# Recognition of the lipoprotein Pal by a nanobody

The surface covered by this nanobody spanned several β-strands of bacterial peptidoglycan-associated lipoprotein (Pal), together with neighboring helices and loops. It presented a mixture of acidic, basic, aromatic and aliphatic side chains.

Target sequence: MDLNTKTLDEINKESPLQPVFFNLDSAEIAEDGQSALQQNSEILEQYDNWVVTVEGHCDERGTAEYNLALGERRALAARNYLVSLGIPADRVKTVSYGKEFPFDPGHSEDAWSKNRRAHFVVTGK

Starting nanobody: EVQLVESGGGLVQPGGSLTLSCAASGFTVSDYYMAWYRQAPGKKRELVAGIHDGGYTRYMDSVKGRFTISRDNAKNSVYLQMNSLRAEDTAVYYCARLDEDDGNVLTPKHWGQGTLVTVSS

Structure prediction before any mutation:
């Protein structure tokens, strides 16, 4: 089914774009992240009217200010990688949420690893 | 001139509801990421809910299911419907417009003056 017939909320529930995960205190794009971004770029080429926002997220450790800056670096790293793959820069926005919007609010490595991410949402079509 | 004017704050009992309004002028709300922030006494200002230019919404975990952000493009306004209010929701609520910086980073650049919400018996 063509995702363009759906609302943005419906598209994002389908989760067509993969997140990029990070190690502690890092914004480096590892091999798994590069593979995810390659797949995301292919989807963004298929749906060339989409604008996406990359959300930078961190686990709970560290100050709010530190994690806001780290989230920004993570989101920008993912965005810049997509641009290097040929996605026009004006189609990819970034925002950092630092540690304020956890995907898993737990206090274990299982939770923290889920929160260390650049998350992709379709925010315009 | 960009202006954001919040209204609708007040005193409400726990479990009650309020609707906050943000009337915007000088720009079209549907062109921007619009958000509600709040600041409780002695706390840092925190993002409560956001609505992207395409209509996608985002909520802090503690308000999911209780609060709804929306907009009315004809009135050029953004709303926050707050239900099942709790004492912890007591704060000054601010409407903000996020602008893109270099690198397409969305950052709150324009703020309203705030409207006080007090949840108390």
């Amino acid at each position: 089914m063509d995702l363009n017939t759906k609302t943005l909320d419906e598209i994002n529930k389908e989760s067509p774009l993969q997140p990029v995960f990070f190690n502690l205190d890092s914004a480096e794009i590892a091999e798994d992240g590069q593979s995810a971004l390659q797949q995301n770029s292919e989807i963004l080429e298929q749906y060339d009217n989409w604008v996406v926002t990359v959300e930078g997220h961190c686990d709970e450790r560290g100050t709010a200010e530190y994690n806001l800056a780290l989230g920004e670096r993570r989101a920008l790293a993912a965005r810049n990688y997509l641009v290097s793959l040929g996605i026009p820069a004006d189609r990819v926005k970034t925002v950092s949420y630092g540690k304020e919007f956890p995907f898993d609010p737990g206090h274990s490595e299982d939770a923290w690893s889920k929160n260390r991410r650049a998350h992709f949402v379709v925010t315009g079509k | 001139e960009v202006q954001l004017v919040e209204s609708g704050g007040g005193l409400v009992q726990p479990g009650g509801s309020l609707t906050l309004s943000c009337a915007a002028s000088g720009f079209t709300v549907s062109d921007y990421y619009m958000a509600w922030y709040r600041q409780a006494p002695g706390k840092k200002r925190e993002l409560v809910a956001g609505i992207h230019d395409g209509g996608y919404t985002r909520y802090m975990d503690s308000v999911k299911g209780r609060f709804t952000i929306s907009r009315d493009n004809a009135k050029n306004s953004v709303y926050l419907q707050m239900n099942s209010l709790r004492a912890e929701d007591t704060a000054v609520y601010y409407c903000a417009r996020l602008d893109e910086d270099d690198g397409n980073v969305l950052t709150p650049k324009h703020w309203g003056q705030g409207t006080l919400v007090t949840v108390s018996s």

All structures and binding outcomes described here were predicted by computation, and none came from an assay. Each mutant was made from the template, meaning the best design up to that point. Residues are numbered sequentially along each chain, without an antibody numbering scheme. Target residues are labeled Pal, and all others belong to the nanobody's framework or its complementarity-determining regions (CDRs).

## Mutant 1: D53S

D53, in CDR2, formed a salt bridge with Pal K93. Following D53S, predicted binding was greatly reduced, and the mutation was discarded. No reliable complex emerged. The short, neutral serine presumably could not replace a carboxylate beside the lysine.

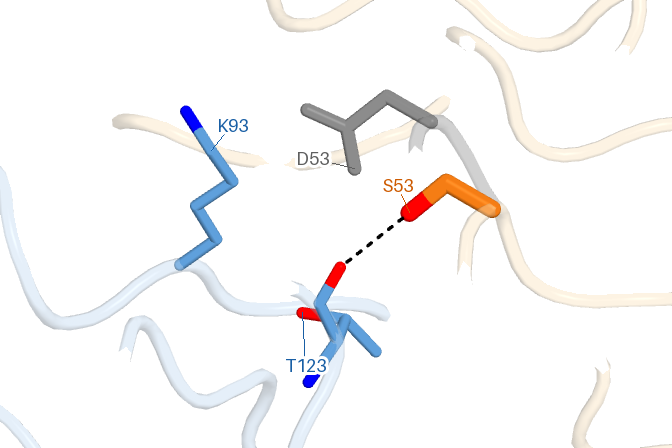
D53S near Pal K93 and T123, with the old side chain in gray, the new one in orange and target residues in blue. Each close-up shows one of several predicted models, with close polar atoms joined by dashes; the description keeps to bonds found in a majority of the models.

## Mutant 2: N104V

In CDR3, N104 hydrogen-bonded to Pal R79, lay against Pal R79 and K93, and paired its backbone with that of Pal T94. N104V, when placed in the template, left predicted binding about where it was and was not retained.

Valine kept the backbone bond and rested against Pal R79 and T94, suggesting that the amide was dispensable. The D53 salt bridge and a bond from the G103 backbone to Pal R79 also disappeared, with no evident net cost.

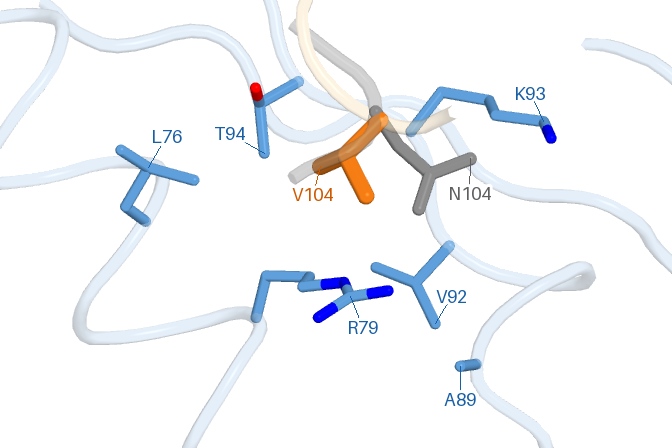
N104V with Pal R79, K93 and T94.

## Mutant 3: Y56A, G103D and L106S

Y56, in CDR2, covered Pal N12, V121 and T123. In CDR3, the G103 backbone bonded to Pal R79, while L106 contacted Pal V95 and shared a main-chain hydrogen bond with Pal T94. The computed verdict on Y56A, G103D and L106S together was much weaker binding. The mutant could not be placed with confidence. Lost nonpolar surface or lost glycine flexibility may have contributed, but the effects were not separated.

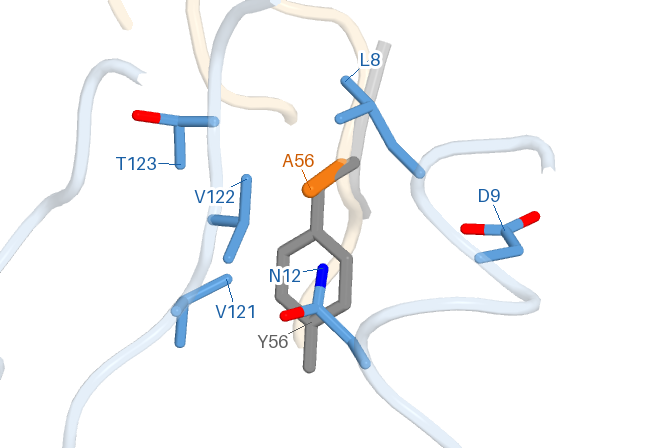
Y56A with Pal N12, V121 and T123.

## Mutant 4: Y59F

Y59, in CDR2, only grazed Pal F101. Following Y59F, modelled binding was essentially unaltered, and the template kept its tyrosine. Phenylalanine made the same marginal contact, so the hydroxyl group appeared to contribute little.

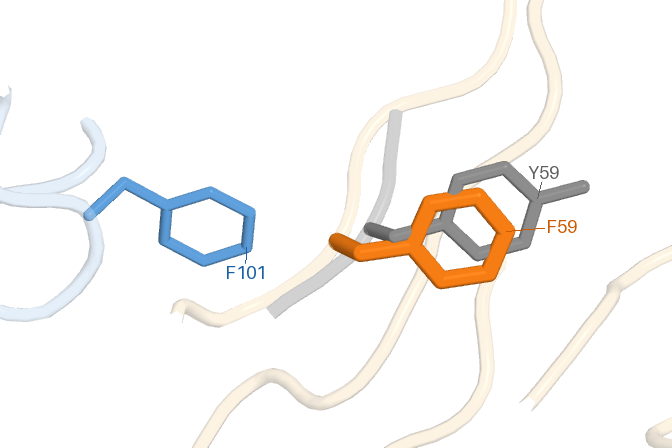
Y59F beside Pal F101.

## Mutant 5: L106D

L106D put a carboxylate in place of the leucine that lay on Pal V95 and bonded to the Pal T94 backbone. In the template, it shifted predicted binding sharply for the worse. No dependable binding mode was found. Aspartate is costly to strip of water, and a neighboring valine would probably offer nothing in return.

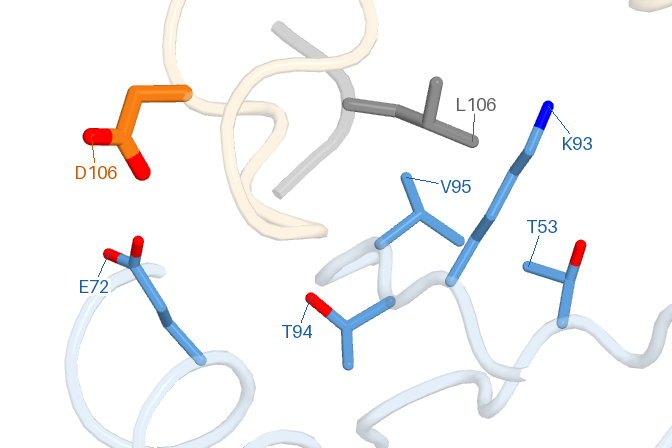
L106D laid onto the template's pose, near Pal T94 and V95.

## Mutant 6: Y59R, L98M and N104Q

Y59 brushed Pal F101, L98 in CDR3 had no persistent target contact, and N104 engaged Pal R79, K93 and T94. The verdict on Y59R, L98M and N104Q was improved predicted binding, and the triple mutant became the template.

R59 remained peripheral, and M98 made no steady contact. Q104 kept the backbone bond to Pal T94 and still leaned on Pal R79, though without hydrogen-bonding to it. These contacts did not explain the gain, which could not be assigned to any one mutation.

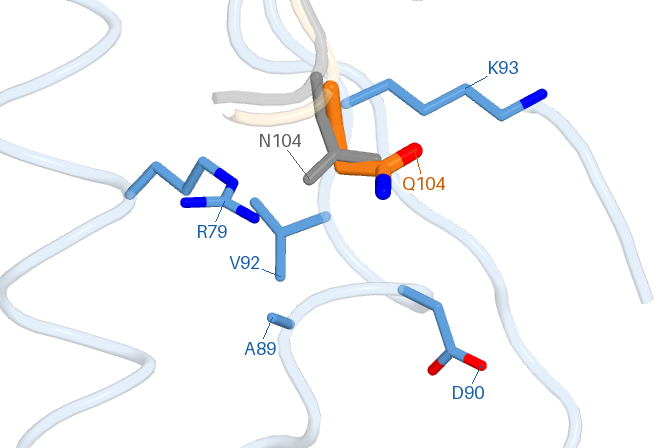
N104Q with Pal R79 and K93.

## Mutant 7: D53S

In the new template, D53 still paired with Pal K93. Following D53S, computed binding was reduced, though less severely than in the starting design. Serine merely skimmed Pal T123, and the missing charge pair was the likely cause of the decline.

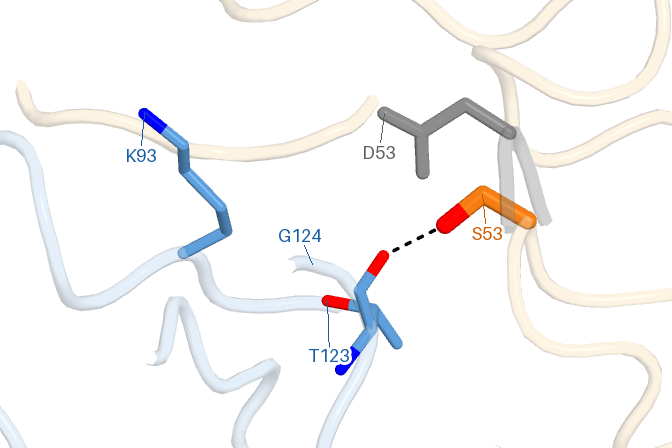
D53S with Pal K93, T123 and G124.

## Mutant 8: R59W

R59 made only glancing contact with Pal F101. R59W, when introduced into the template, caused a large unfavorable shift in predicted binding. Tryptophan touched the same residue just as lightly, leaving the loss unexplained. Even a position at the margin of the interface could be sensitive to substitution.

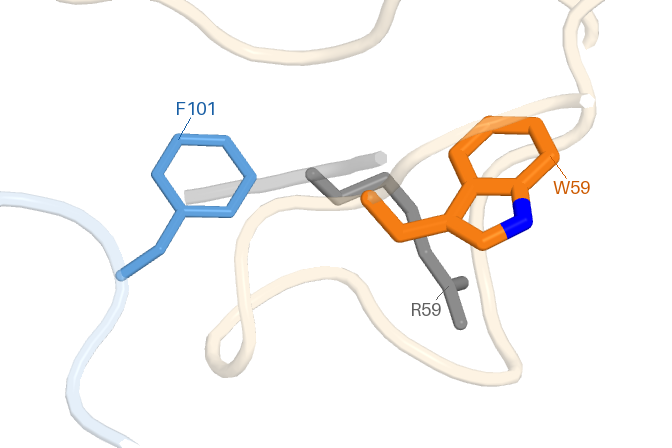
R59W beside Pal F101.

## Mutant 9: Y56H, R58W and R59L

Within CDR2, Y56 rested on Pal N12 and V121, and R59 grazed Pal F101. R58 formed a salt bridge with Pal E55 while lying against Pal Y97 and F101. The modelled verdict on Y56H, R58W and R59L was greatly reduced binding. No convincing complex was obtained. Removal of the charge opposite Pal E55 was one plausible cause, although either accompanying mutation could have mattered.

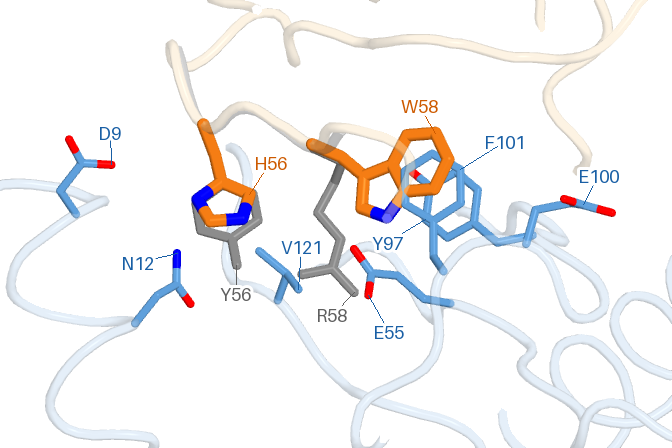
R58W and Y56H laid onto the template's pose, near Pal N12, E55, Y97, F101 and V121.

## Mutant 10: Q104K

Q104 lay against Pal R79 and bonded to the main chain of Pal T94. Following Q104K, predicted binding was enhanced, and lysine was carried forward.

K104 packed against Pal L76 and kept a backbone hydrogen bond to Pal T94. Its long methylene chain may have reached this helical leucine better than the shorter side chains had. Asparagine, valine, glutamine and lysine all supported a bond to Pal T94, as might be expected of a main-chain interaction.

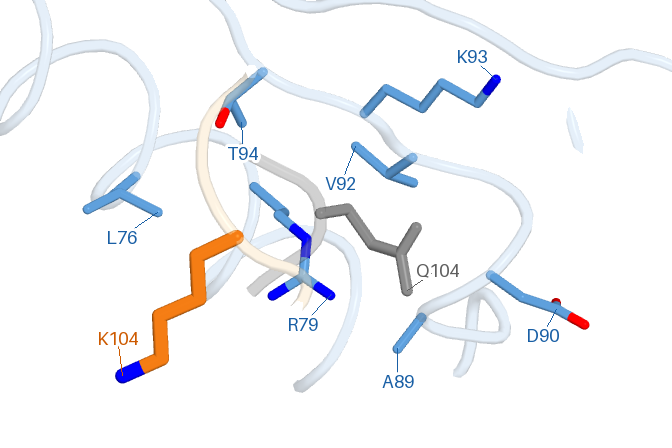
Q104K with Pal L76, R79 and T94.

## Mutant 11: R59K, G103S and V105E

R59 and G103 lightly touched Pal F101 and R79, respectively, whereas V105 in CDR3 sat against Pal E72 and L76. R59K, G103S and V105E, when placed in the template, strongly lowered expected binding. The mutant had no well-defined position on Pal. Repulsion between the new glutamate and Pal E72 was a reasonable explanation, but V105E was not examined alone.

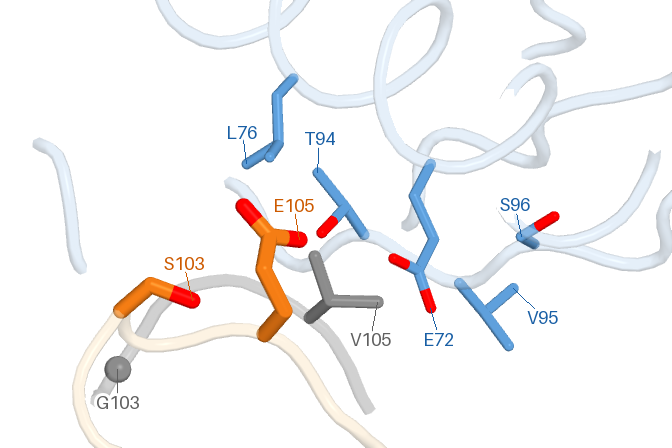
V105E and G103S laid onto the template's pose, near Pal E72 and L76.

## Mutant 12: D53S

With K104 in place, D53S again removed the salt-bridge partner of Pal K93. The verdict was a large fall in predicted binding, with no trustworthy complex to inspect. Serine had now fared poorly in three backgrounds, which suggested a preference for the acid, even though N104V had lost the bridge without penalty.

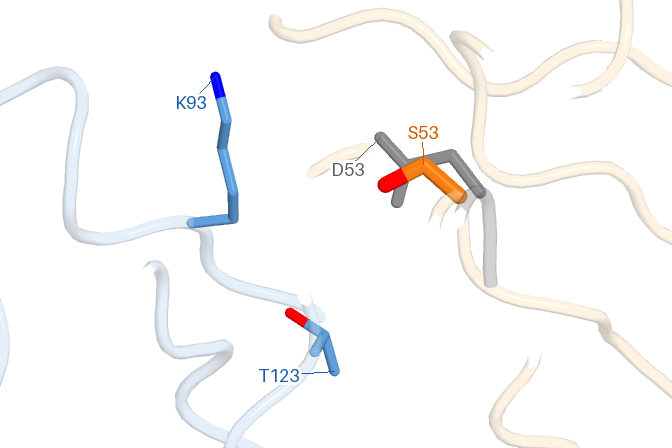
D53S with Pal K93 and T123.

## Mutant 13: Y56R

Y56 now lay across Pal L8, N12, V121 and T123, where a helix met a strand. Following Y56R, computed binding was much reduced. The new contacts could not be established, but a charged guanidinium group was probably ill suited to a patch containing leucine and valine.

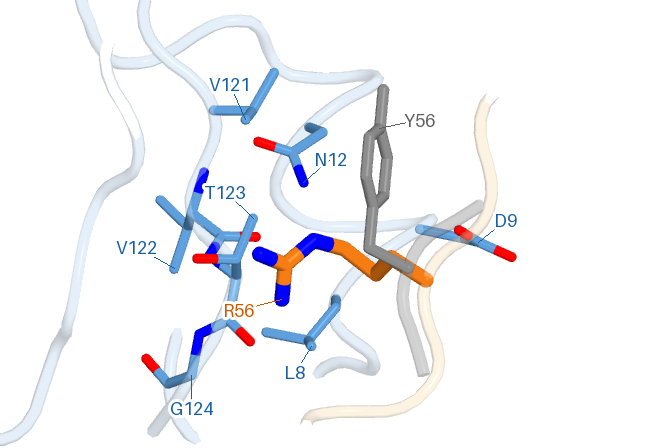
Y56R with Pal L8, D9, N12, V121 and T123.

## Mutant 14: R58Y

R58 combined its salt bridge to Pal E55 with packing against Pal Y97 and F101. Placing R58Y in the template shifted predicted binding steeply downward, and no reliable arrangement of the partners was found. Tyrosine could in principle pack against aromatic neighbors, so the result pointed to a need for the charge or reach of arginine.

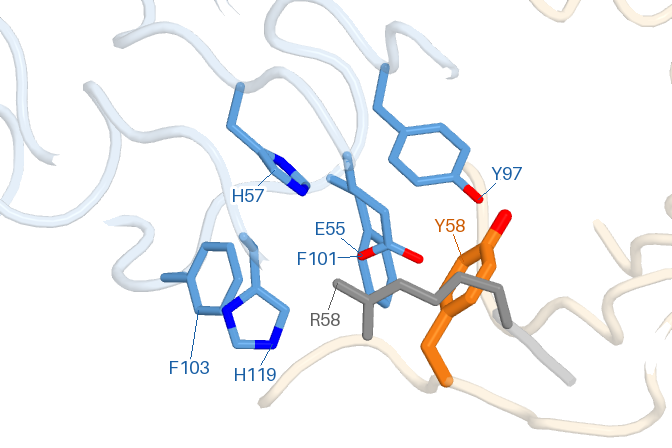
R58Y with Pal E55, Y97 and F101.

## Mutant 15: D53F

D53F exchanged the aspartate paired with Pal K93 for an aromatic residue. The computed verdict was far weaker binding, and the bound geometry was uncertain. Neither a small polar group nor a large nonpolar one had substituted for aspartate, consistent with a role for its negative charge.

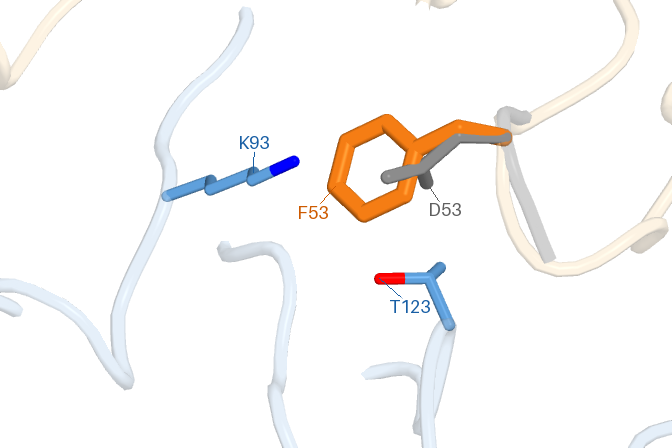
D53F laid onto the template's pose, near Pal K93 and T123.

## Mutant 16: M98W

In this template, M98 just reached Pal V95. Following M98W, predicted binding was reduced, and methionine stayed.

Tryptophan packed against Pal V95 and Y97, and Y33 in CDR1 also gained packing against Pal Y97, but Y56 lost its contact with Pal T123. The bulky ring may have altered the seating of the nanobody, adding local contact at the expense of the overall fit.

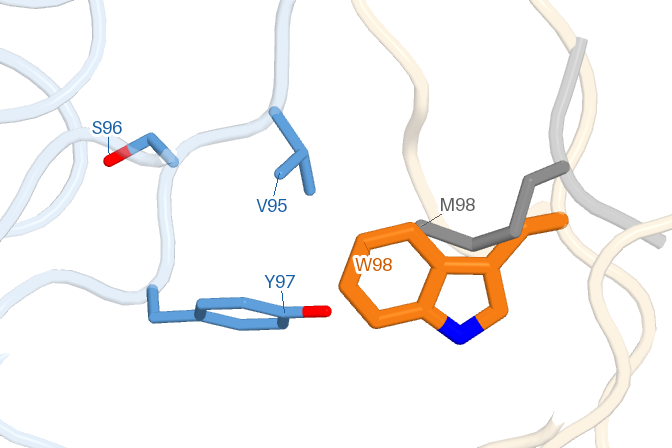
M98W with Pal V95, S96 and Y97.

## Mutant 17: Y56I

Y56I substituted a branched aliphatic side chain for the ring spanning Pal L8, N12, V121 and T123. When placed in the template, it produced a large favorable shift in predicted binding and was retained.

I56 nestled against Pal L8, D9 and V121. Elsewhere, Y33 gained packing against Pal Y97, H52 in CDR2 hydrogen-bonded to Pal E55, and framework residue D61 formed a main-chain bond with Pal E100. A compact hydrophobic group probably fitted the patch better than tyrosine or arginine, allowing the wider interface to settle.

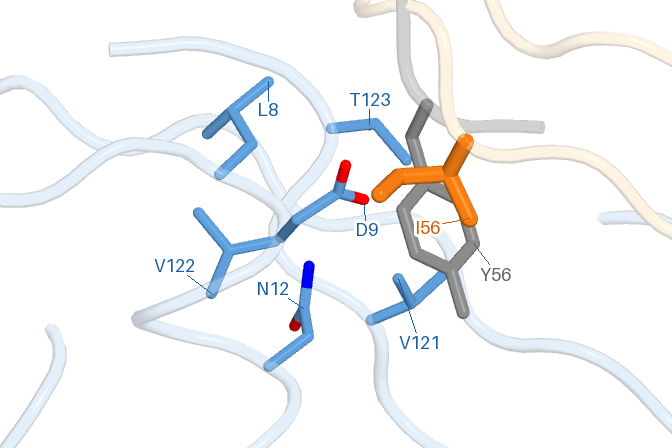
Y56I with Pal L8, D9 and V121.

## Mutant 18: R59S, M98L and V105Y

R59 and M98 made slight contact with Pal F101 and V95, respectively, and V105 rested on Pal E72 and L76. The verdict on R59S, M98L and V105Y was greatly reduced predicted binding, so the template was kept. No confident structure resulted. Tyrosine may have crowded the Pal helix, but the mutant also removed two residues introduced in an earlier gain.

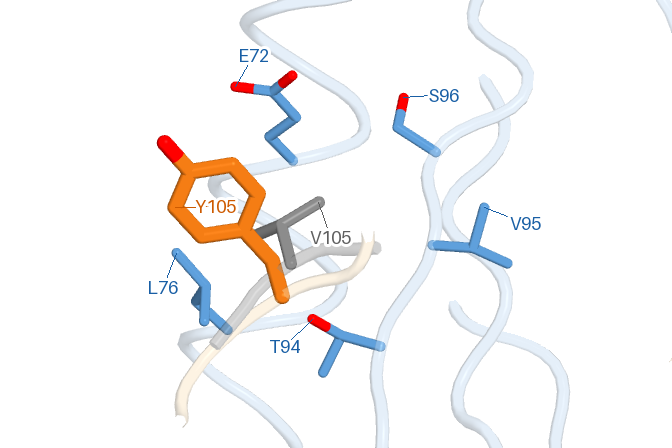
V105Y laid onto the template's pose, near Pal E72 and L76.

## The final design: Y56I, Y59R, L98M and N104K

Mutant 17 was the best design overall. It had a confidently modelled interface and was predicted to bind far better than the starting nanobody.

Final sequence: EVQLVESGGGLVQPGGSLTLSCAASGFTVSDYYMAWYRQAPGKKRELVAGIHDGGITRRMDSVKGRFTISRDNAKNSVYLQMNSLRAEDTAVYYCARMDEDDGKVLTPKHWGQGTLVTVSS

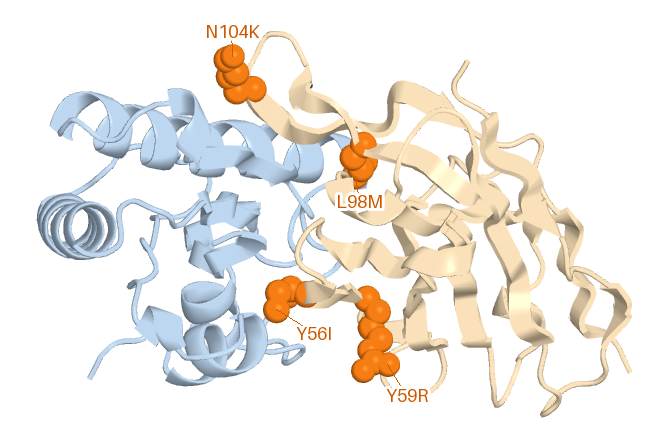
The final complex, with Pal in pale blue, the nanobody in pale orange and side chains that differ from the start as orange spheres.

## What Pal asked of a binder

In CDR2, the predictions favored aspartate at 53 opposite Pal K93, arginine at 58 against Pal E55, Y97 and F101, and compact, nonpolar isoleucine at 56 against Pal L8 and V121. In CDR3, they favored lysine at 104, which lay on Pal L76 when introduced and on Pal R79 in the final model, and hydrophobic leucine at 106 against Pal V95. Valine remained at 105, although its replacements were tried only in combinations. R59 and M98 were best kept despite their sparse contacts.

Backbone hydrogen bonds joined K104 and L106 to Pal T94, G54 to Pal T123, and D61 to Pal E100. Y33 and framework residues L47 and M60 covered the aromatic patch of Pal Y97 and F101, while H52 bonded to Pal E55 and framework K44 paired with Pal E65. The preferences of these supporting side chains were not explored.

The predictions disfavored neutral replacements at 53 and 58, arginine at 56, aspartate at 106, and tryptophan at 59 or 98. Overall, they favored preserving the charge pairs and backbone bonds while matching nonpolar side chains to the space available.